# A nanobody against a YolD-like protein

The target is a YolD-like family protein from Mycoplasmatota.

Target sequence: MYNDRGIIKWAPFDALVGFNDLIKEMLNNKNKIEKPILNEDRLEKMDRIIKYAINKNLELEITYYETGFIKIIYGYIKKIDIYNRNVLLQSNFLIKIDDVINLNI

Starting nanobody, with residues numbered sequentially along the chain: QVQLVESGGGLVQAGGSLRLSCAASRRIPDGYAVAWFRQAPGKEREFVAKIDWDDGTTTYGDSVKGRFTISRDNAEYLVYLQMDSLKPEDTAVYYCAAGVDLYGRVSPGYFVYWGQGTQVTVSS

Here is the predicted structure of the unmutated complex.
Amino acid sequence: MYNDRGIIKWAPFDALVGFNDLIKEMLNNKNKIEKPILNEDRLEKMDRIIKYAINKNLELEITYYETGFIKIIYGYIKKIDIYNRNVLLQSNFLIKIDDVINLNI
Amino acid sequence: QVQLVESGGGLVQAGGSLRLSCAASRRIPDGYAVAWFRQAPGKEREFVAKIDWDDGTTTYGDSVKGRFTISRDNAEYLVYLQMDSLKPEDTAVYYCAAGVDLYGRVSPGYFVYWGQGTQVTVSS
Repeated sequence: MYNDRGIIKWAPFDALVGFNDLIKEMLNNKNKIEKPILNEDRLEKMDRIIKYAINKNLELEITYYETGFIKIIYGYIKKIDIYNRNVLLQSNFLIKIDDVINLNI
Repeated sequence: QVQLVESGGGLVQAGGSLRLSCAASRRIPDGYAVAWFRQAPGKEREFVAKIDWDDGTTTYGDSVKGRFTISRDNAEYLVYLQMDSLKPEDTAVYYCAAGVDLYGRVSPGYFVYWGQGTQVTVSS
């Protein structure tokens, strides 16, 4: 009764979504990479893009490095903390500035 | 957000040619690269060729240099792999992949979007 009642909802992001993410990470483990070193042209381009996106309130595609993997997140910038070197998205997701690899609008 | 679909695989005799296509669901973003990888049974995924989206610079794996040519169409949705002088050793599933261009880096881990693969079989 409780295992399949309307009160107990099977959310699409339950164990199946977490399992799929785990499978992707296991398959990618042997493809772990070093953190990329960015050239000055890329850094300057990213600086222009982020300032423009903030000024026009545009969503960014943010590509970042996390513990051997390259990941993508989409979001709007809430705050840039220059002293602590963090970018905070309006979703409250926090990214270290030094881990950002690419930005696109 | 970018979906990639490969086509053009099949069976061909050694010495023959095939052309693979990779169709992107959207225009490839600036600063990206598109690459072909291949995987034979029991082997690791191998870099084949890469085209840098901003300037069209091409890079090839040593095992295919001089035989394979990567190119793109004018509309910037399609990437091609022309494979000439095919050998039985070229038999593999070929994957199209896309990600931010990280200079000469060609490991699969640098590419975040992948197609499902297309089989190429080269008979002797």

All structures and binding effects described here are model predictions, and experiments might show something different.

## The target's strands and the loop around P36

The first variant is V100->F, in the nanobody's CDR3, where the valine rests against target strand residues T63 and N102. Predicted affinity decreases sharply, and the model cannot place the nanobody reliably. A site that accommodates a compact valine probably lacks room for a phenyl ring. The starting design remains the baseline, the best design so far and the one on which each variant is built.

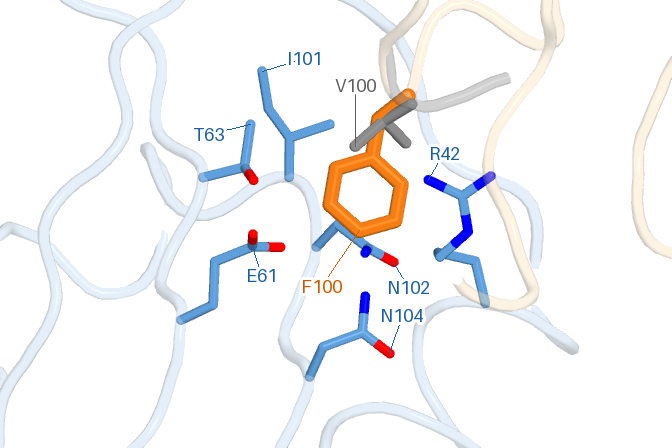
V100->F overlaid on the baseline pose near target T63 and N102, with the old side chain gray, the new one orange and target residues blue. These views use one predicted model apiece and draw its polar contacts as dashes; the text goes by what most predictions agree on, which may be fewer bonds.

G31->S adds a hydroxyl side chain in CDR1, where the glycine only grazes target R42. Predicted affinity is essentially unchanged, and the baseline stays. The serine hydrogen-bonds to target N102, and binder Y113 to target E61, but binder D30 loses its bond to target N104 and binder Y103 its bond to the target N39 backbone. The gains and losses may simply cancel.

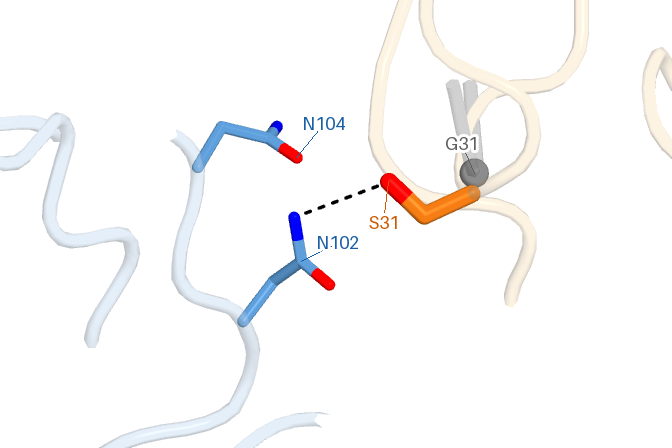
G31->S beside target N102 and N104.

G31->S/L102->F/Y110->W combines that serine with two larger CDR3 side chains. In the baseline, binder G31 brushes target R42, L102 lies against target P36, and Y110 against target I33. Predicted affinity increases, and all three mutations enter the baseline.

F102 now reaches target L38, R42 and I101 as well as P36, while W110 spans target I33, P36 and I70. S31 only skims target N102 and N104. Binder R105 gains a salt bridge to target E34 and Y113 bonds to target E61, whereas binder D30 and Y103 lose their hydrogen bonds. Broader coverage of nonpolar surface is a plausible explanation, although neither aromatic mutation is isolated.

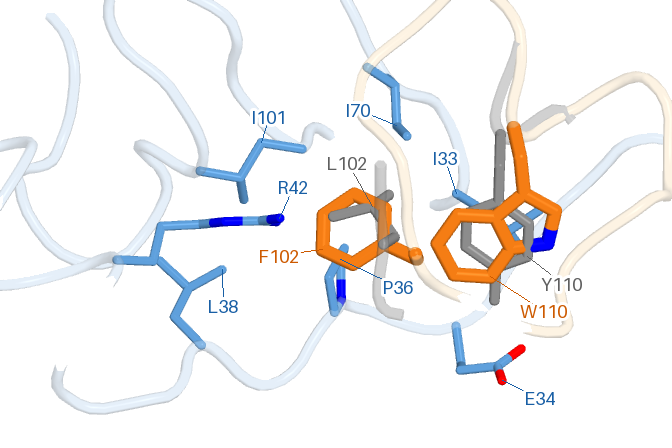
L102->F and Y110->W among target I33, P36, L38, R42, I70 and I101.

In CDR1, Y32->F removes the hydroxyl that hydrogen-bonds to target E61. The result is a decrease in predicted affinity, so the tyrosine stays. The phenylalanine makes only glancing contact with target E61, N102 and N104. Packing also disappears between binder P29, E44 and V100 and target N104, K30 and T63, respectively. In this background, losing the bond seems to loosen the wider fit.

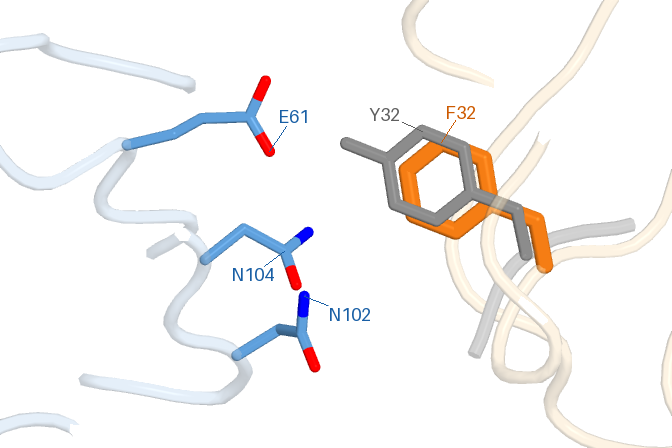
Y32->F near target E61, N102 and N104.

## Around target I33, I70 and I72

G109->S alters a CDR3 glycine that lightly touches target N31, I33 and I70. Predicted affinity decreases steeply, no dependable binding mode emerges, and the variant is dropped. Even serine may be too large here, or the loop may need a backbone conformation that only glycine adopts easily.

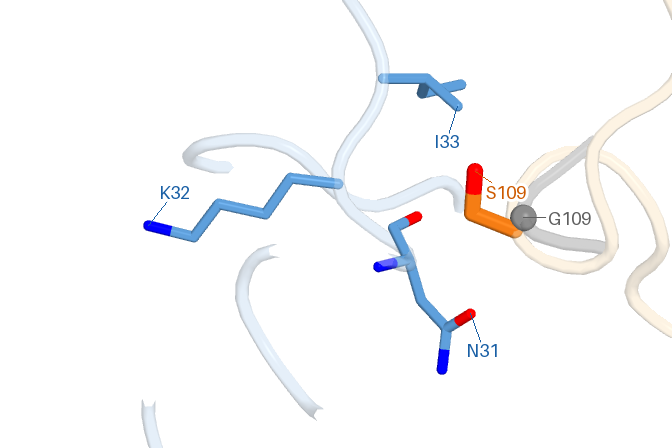
G109->S overlaid on the baseline pose beside target N31, K32 and I33.

Binder V112 sits against target strand residues I70 and I72, and V112->L lengthens it by one carbon. A large decrease in predicted affinity follows, with the complex left uncertain, and valine is retained. Leucine is also hydrophobic, so the likely problem is its size and shape against the two isoleucines.

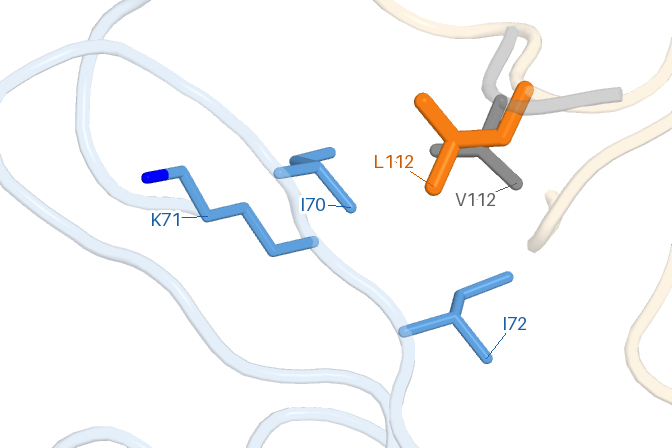
V112->L next to target I70, K71 and I72.

Y32->F/Y103->P/G109->S changes the binder tyrosine bonded to target E61, a CDR3 tyrosine that now has no lasting target contact, and the glycine near target N31, I33 and I70. Predicted affinity decreases greatly, and the variant, which has no trustworthy pose, is discarded. G109->S alone is similarly damaging, so the effect of the proline cannot be read from this result.

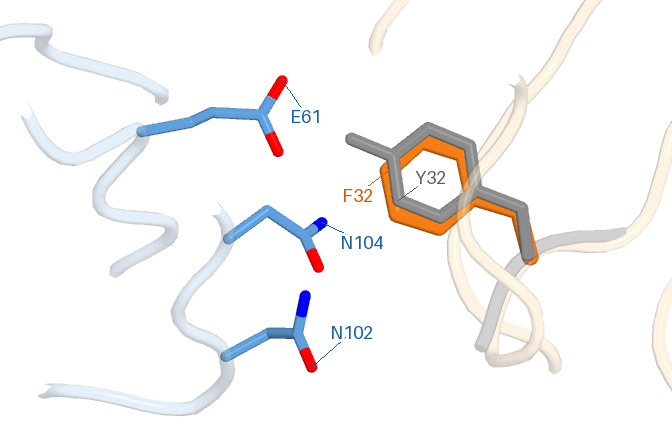
Y32->F overlaid on the baseline pose near target E61, N102 and N104.

In P29->S/Y32->F/G109->S, the same mutations at binder positions 32 and 109 accompany replacement of a CDR1 proline that leans on target N104. Here too the decrease in predicted affinity is large, the docking is unresolved, and the baseline holds. Serine at 109 could account for this by itself, masking whatever P29->S does.

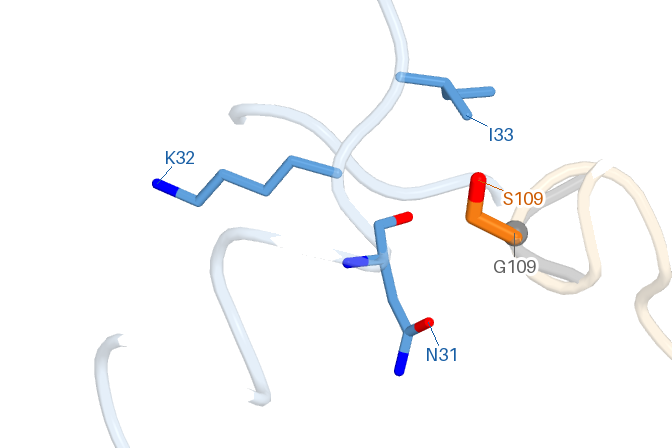
G109->S overlaid on the baseline pose alongside target N31, K32 and I33.

## Polar edges and hydrophobic contacts

R105->K exchanges one positive side chain for another at the CDR3 salt bridge with target E34. Predicted affinity increases, and the lysine joins the baseline. The salt bridge persists, while binder framework residue E44 stops packing against target K30. These contacts do not explain the gain, though lysine's smaller charged group might fit this exposed loop more easily.

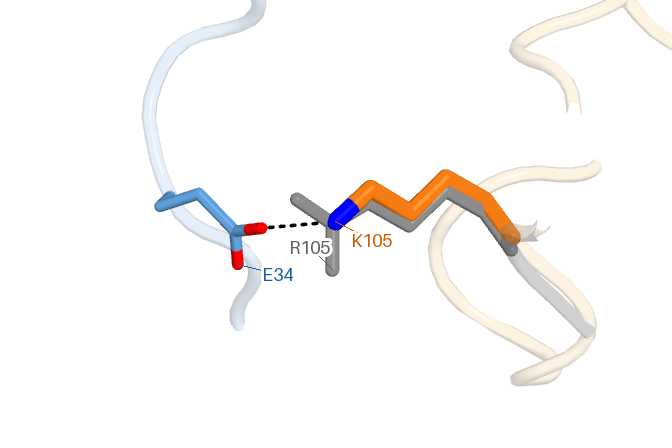
R105->K facing target E34.

R26->H/S107->I/V112->I changes two marginal contacts, CDR1 R26 with target I105 and CDR3 S107 with target I33, together with the valine on target I70 and I72. Predicted affinity decreases sharply and no reliable complex is found, so none is kept. Extra bulk at binder position 112 is a reasonable suspect given the leucine result, but either of the other mutations could contribute.

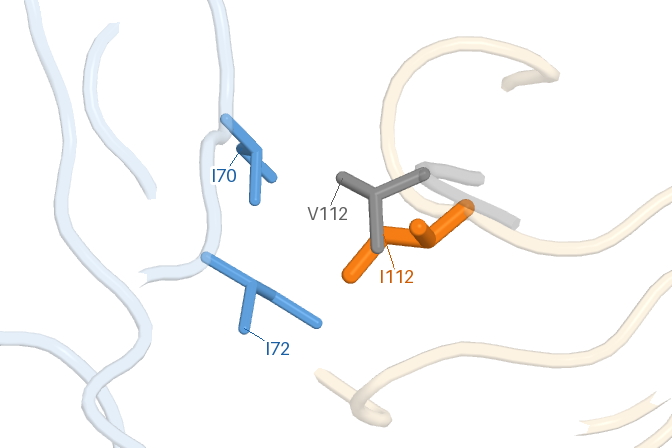
V112->I against target I70 and I72.

P29->S on its own replaces the proline ring that packs against target N104. With this variant predicted affinity increases, and it becomes the baseline. The serine hydrogen-bonds to N104, which suggests that a small polar group suits the target's amide better than a nonpolar ring does. Releasing proline's backbone constraint may also help CDR1 settle.

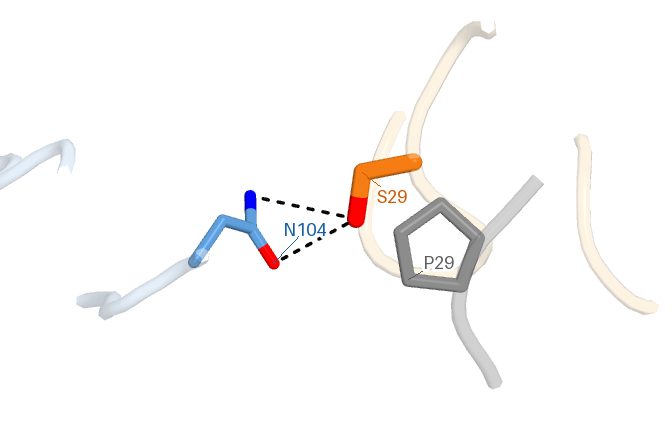
P29->S beside target N104.

R26->F/V112->W puts aromatic rings in place of the binder arginine grazing target I105 and the valine resting on target I70 and I72. The variant shows a large decrease in predicted affinity, cannot be docked with confidence, and is set aside. The mutations are not separated, but every variant that enlarges V112 has now fared badly, consistent with a tight space.

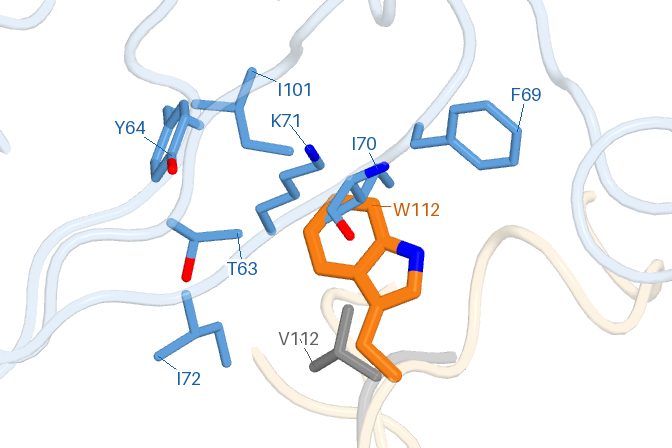
V112->W overlaid on the baseline pose near target T63, I70, I72 and I101.

W110->N substitutes a short amide for the binder tryptophan, which in this baseline covers target I33, E34, P36 and I70. Predicted affinity decreases drastically, the pose becomes uncertain, and tryptophan stays. Asparagine is probably too small and polar for this largely hydrophobic patch, which tyrosine can at least partly cover.

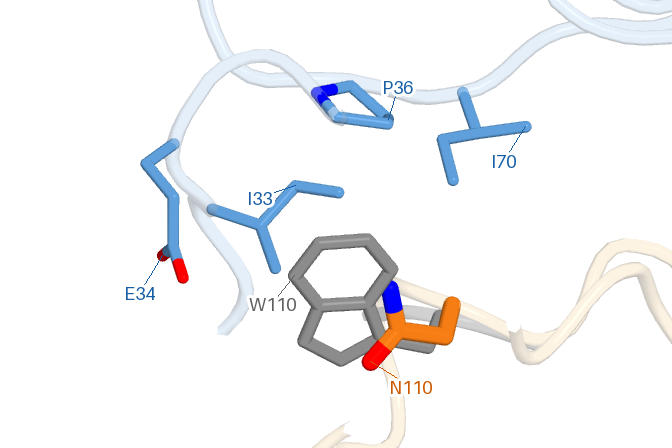
W110->N overlaid on the baseline pose among target I33, E34, P36 and I70.

S29->R/S107->D places charges on two binder serines, the first bonded to target N104 and the second just brushing target I33. Predicted affinity decreases, and both serines are retained.

R29 forms a salt bridge with target E61, packs against N104 and bonds to the I105 backbone, and binder E44 again meets target K30. However, D107 has no stable partner, and binder S31 loses the bond to target N102 that it makes in this baseline. That loss, or the cost of ordering a long arginine, may outweigh the new contacts; the aspartate's share is unknown.

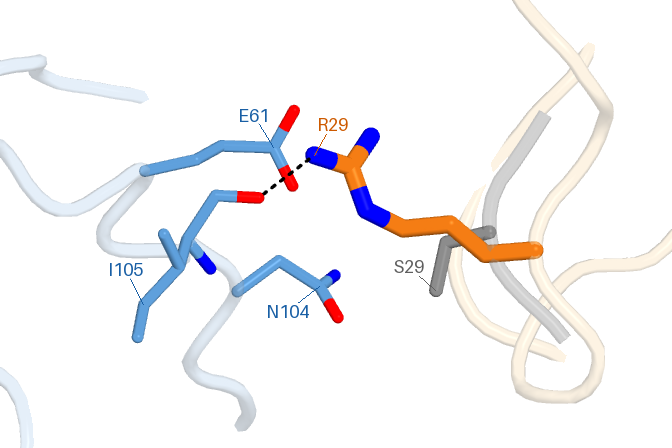
S29->R near target E61, N104 and I105.

## Beside target N31, N102 and E61

G109->Y introduces a large ring where the binder glycine skims target N31, I33 and I70. The decrease in predicted affinity is large, and glycine remains. The tyrosine both packs against target N31 and hydrogen-bonds to it, so the contacts alone do not explain the outcome. Crowding or a strained CDR3 backbone would fit both this result and the serine's.

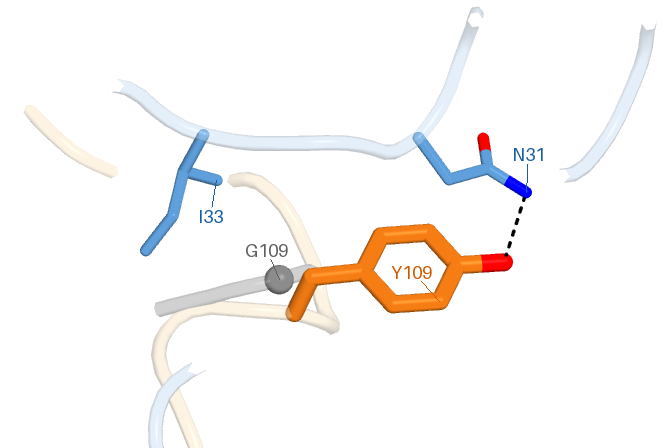
G109->Y beside target N31 and I33.

G109->R puts a flexible, charged side chain at the same lightly contacting position. Again predicted affinity decreases sharply, leaving the baseline intact. The arginine bonds to target N31, including its backbone, and lies against N31 and I33, but binder K105 loses its salt bridge to target E34. Since small, aromatic and charged replacements all fare badly, the absence of a side chain is probably what matters.

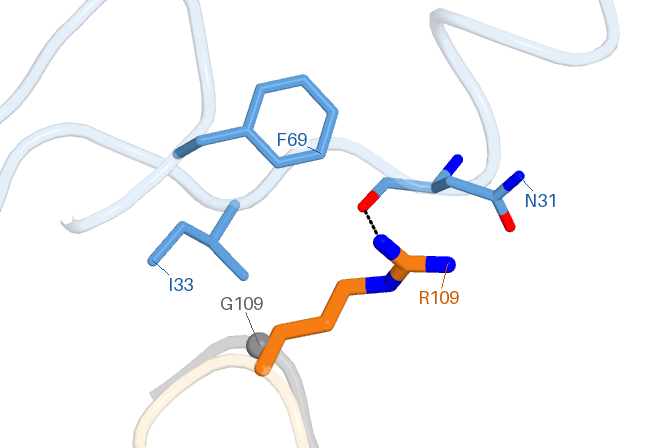
G109->R near target N31, I33 and F69.

S31->G restores the original CDR1 glycine, removing the hydroxyl bonded to target N102. Predicted affinity decreases, so serine is kept. The glycine has no persistent contact with the target. A serine that made little difference in the starting design now appears useful, perhaps because the later mutations let it bond without the earlier trade-offs.

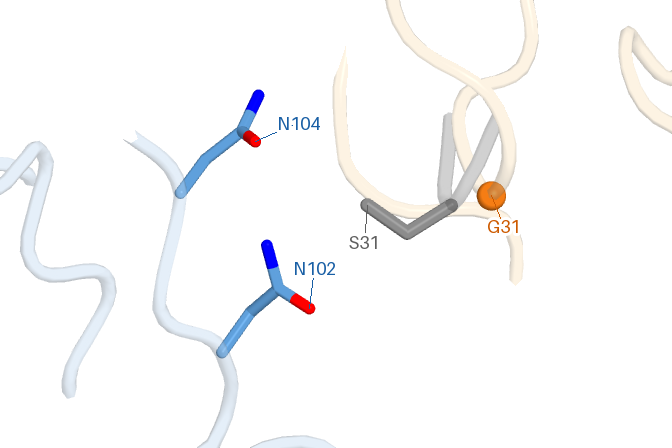
S31->G next to target N102 and N104.

Y32->F/D52->N removes the binder hydroxyl bonded to target E61 and neutralizes a CDR2 aspartate that has no consistent target contact. Predicted affinity increases, and both mutations are carried forward.

F32 lightly touches target E61, T63, I72 and N102, while N52 still has no steady partner. The new bonds arise elsewhere: the backbone of binder V2 bonds to target Y74, and binder R27 to target N104 and the I105 backbone. A small rearrangement may compensate for the missing hydroxyl. Because Y32->F alone lowered predicted affinity in an earlier baseline, the difference could come from D52->N, the intervening mutations, or both.

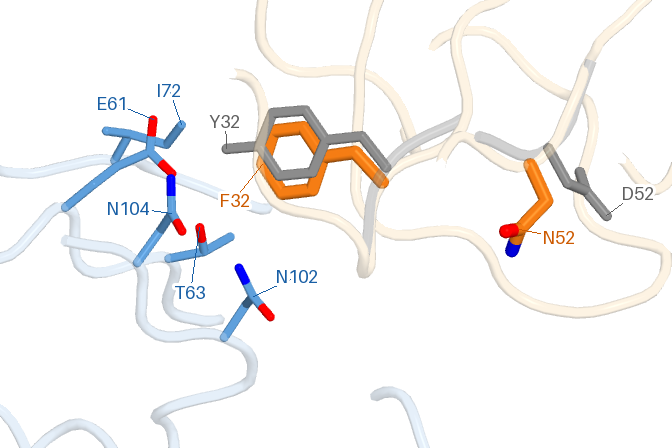
Y32->F and D52->N, with target E61, T63, I72, N102 and N104.

## The interface as a whole

This last variant is the best design, with a confidently modelled interface and a predicted affinity far above that of the start. It carries P29->S/G31->S/Y32->F/D52->N/L102->F/R105->K/Y110->W.

Final nanobody: QVQLVESGGGLVQAGGSLRLSCAASRRISDSFAVAWFRQAPGKEREFVAKINWDDGTTTYGDSVKGRFTISRDNAEYLVYLQMDSLKPEDTAVYYCAAGVDFYGKVSPGWFVYWGQGTQVTVSS

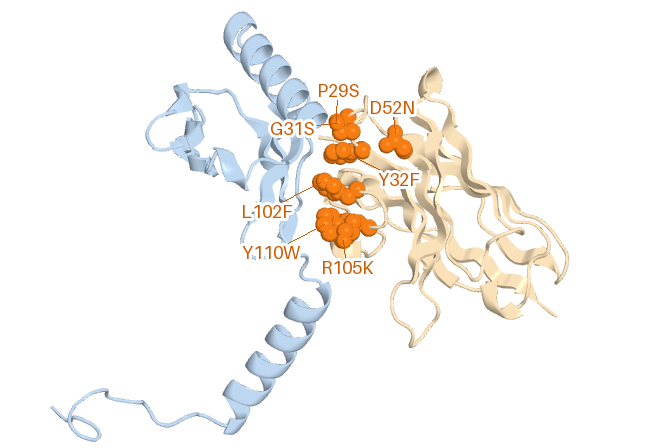
The final complex, with the target pale blue, the nanobody pale orange and side chains that differ from the start as orange spheres.

The predictions favor a hydrophobic CDR3 whose side chains are sized to their sites. Large aromatics suit binder positions 102 and 110, with phenylalanine on target P36, L38 and R42, and tryptophan on target I33, P36 and I70. Compact valines suit position 100, against target T63, I101 and N102, and position 112, against target I70 and I72. Position 109 is best left as glycine.

Around this core, the predictions favor polar partners. Serines at binder positions 29 and 31 both bond to target N102 in the final model, and binder R27 engages target N104 and I105. Lysine at binder position 105 pairs with target E34, while binder D30 and E44 pair with target K45 and K30. Binder Y113 bonds to target E61 and Y74 and rests on I72. Phenylalanine at binder position 32 is favored only alongside N52 in the final background.

The modelled results argue against added bulk at binder positions 100 and 112, a side chain at 109, a small polar residue at 110, and removal of the serine at 31. They also caution against judging a mutation by its new contacts, since several variants gain hydrogen bonds or a salt bridge while their predicted affinity decreases.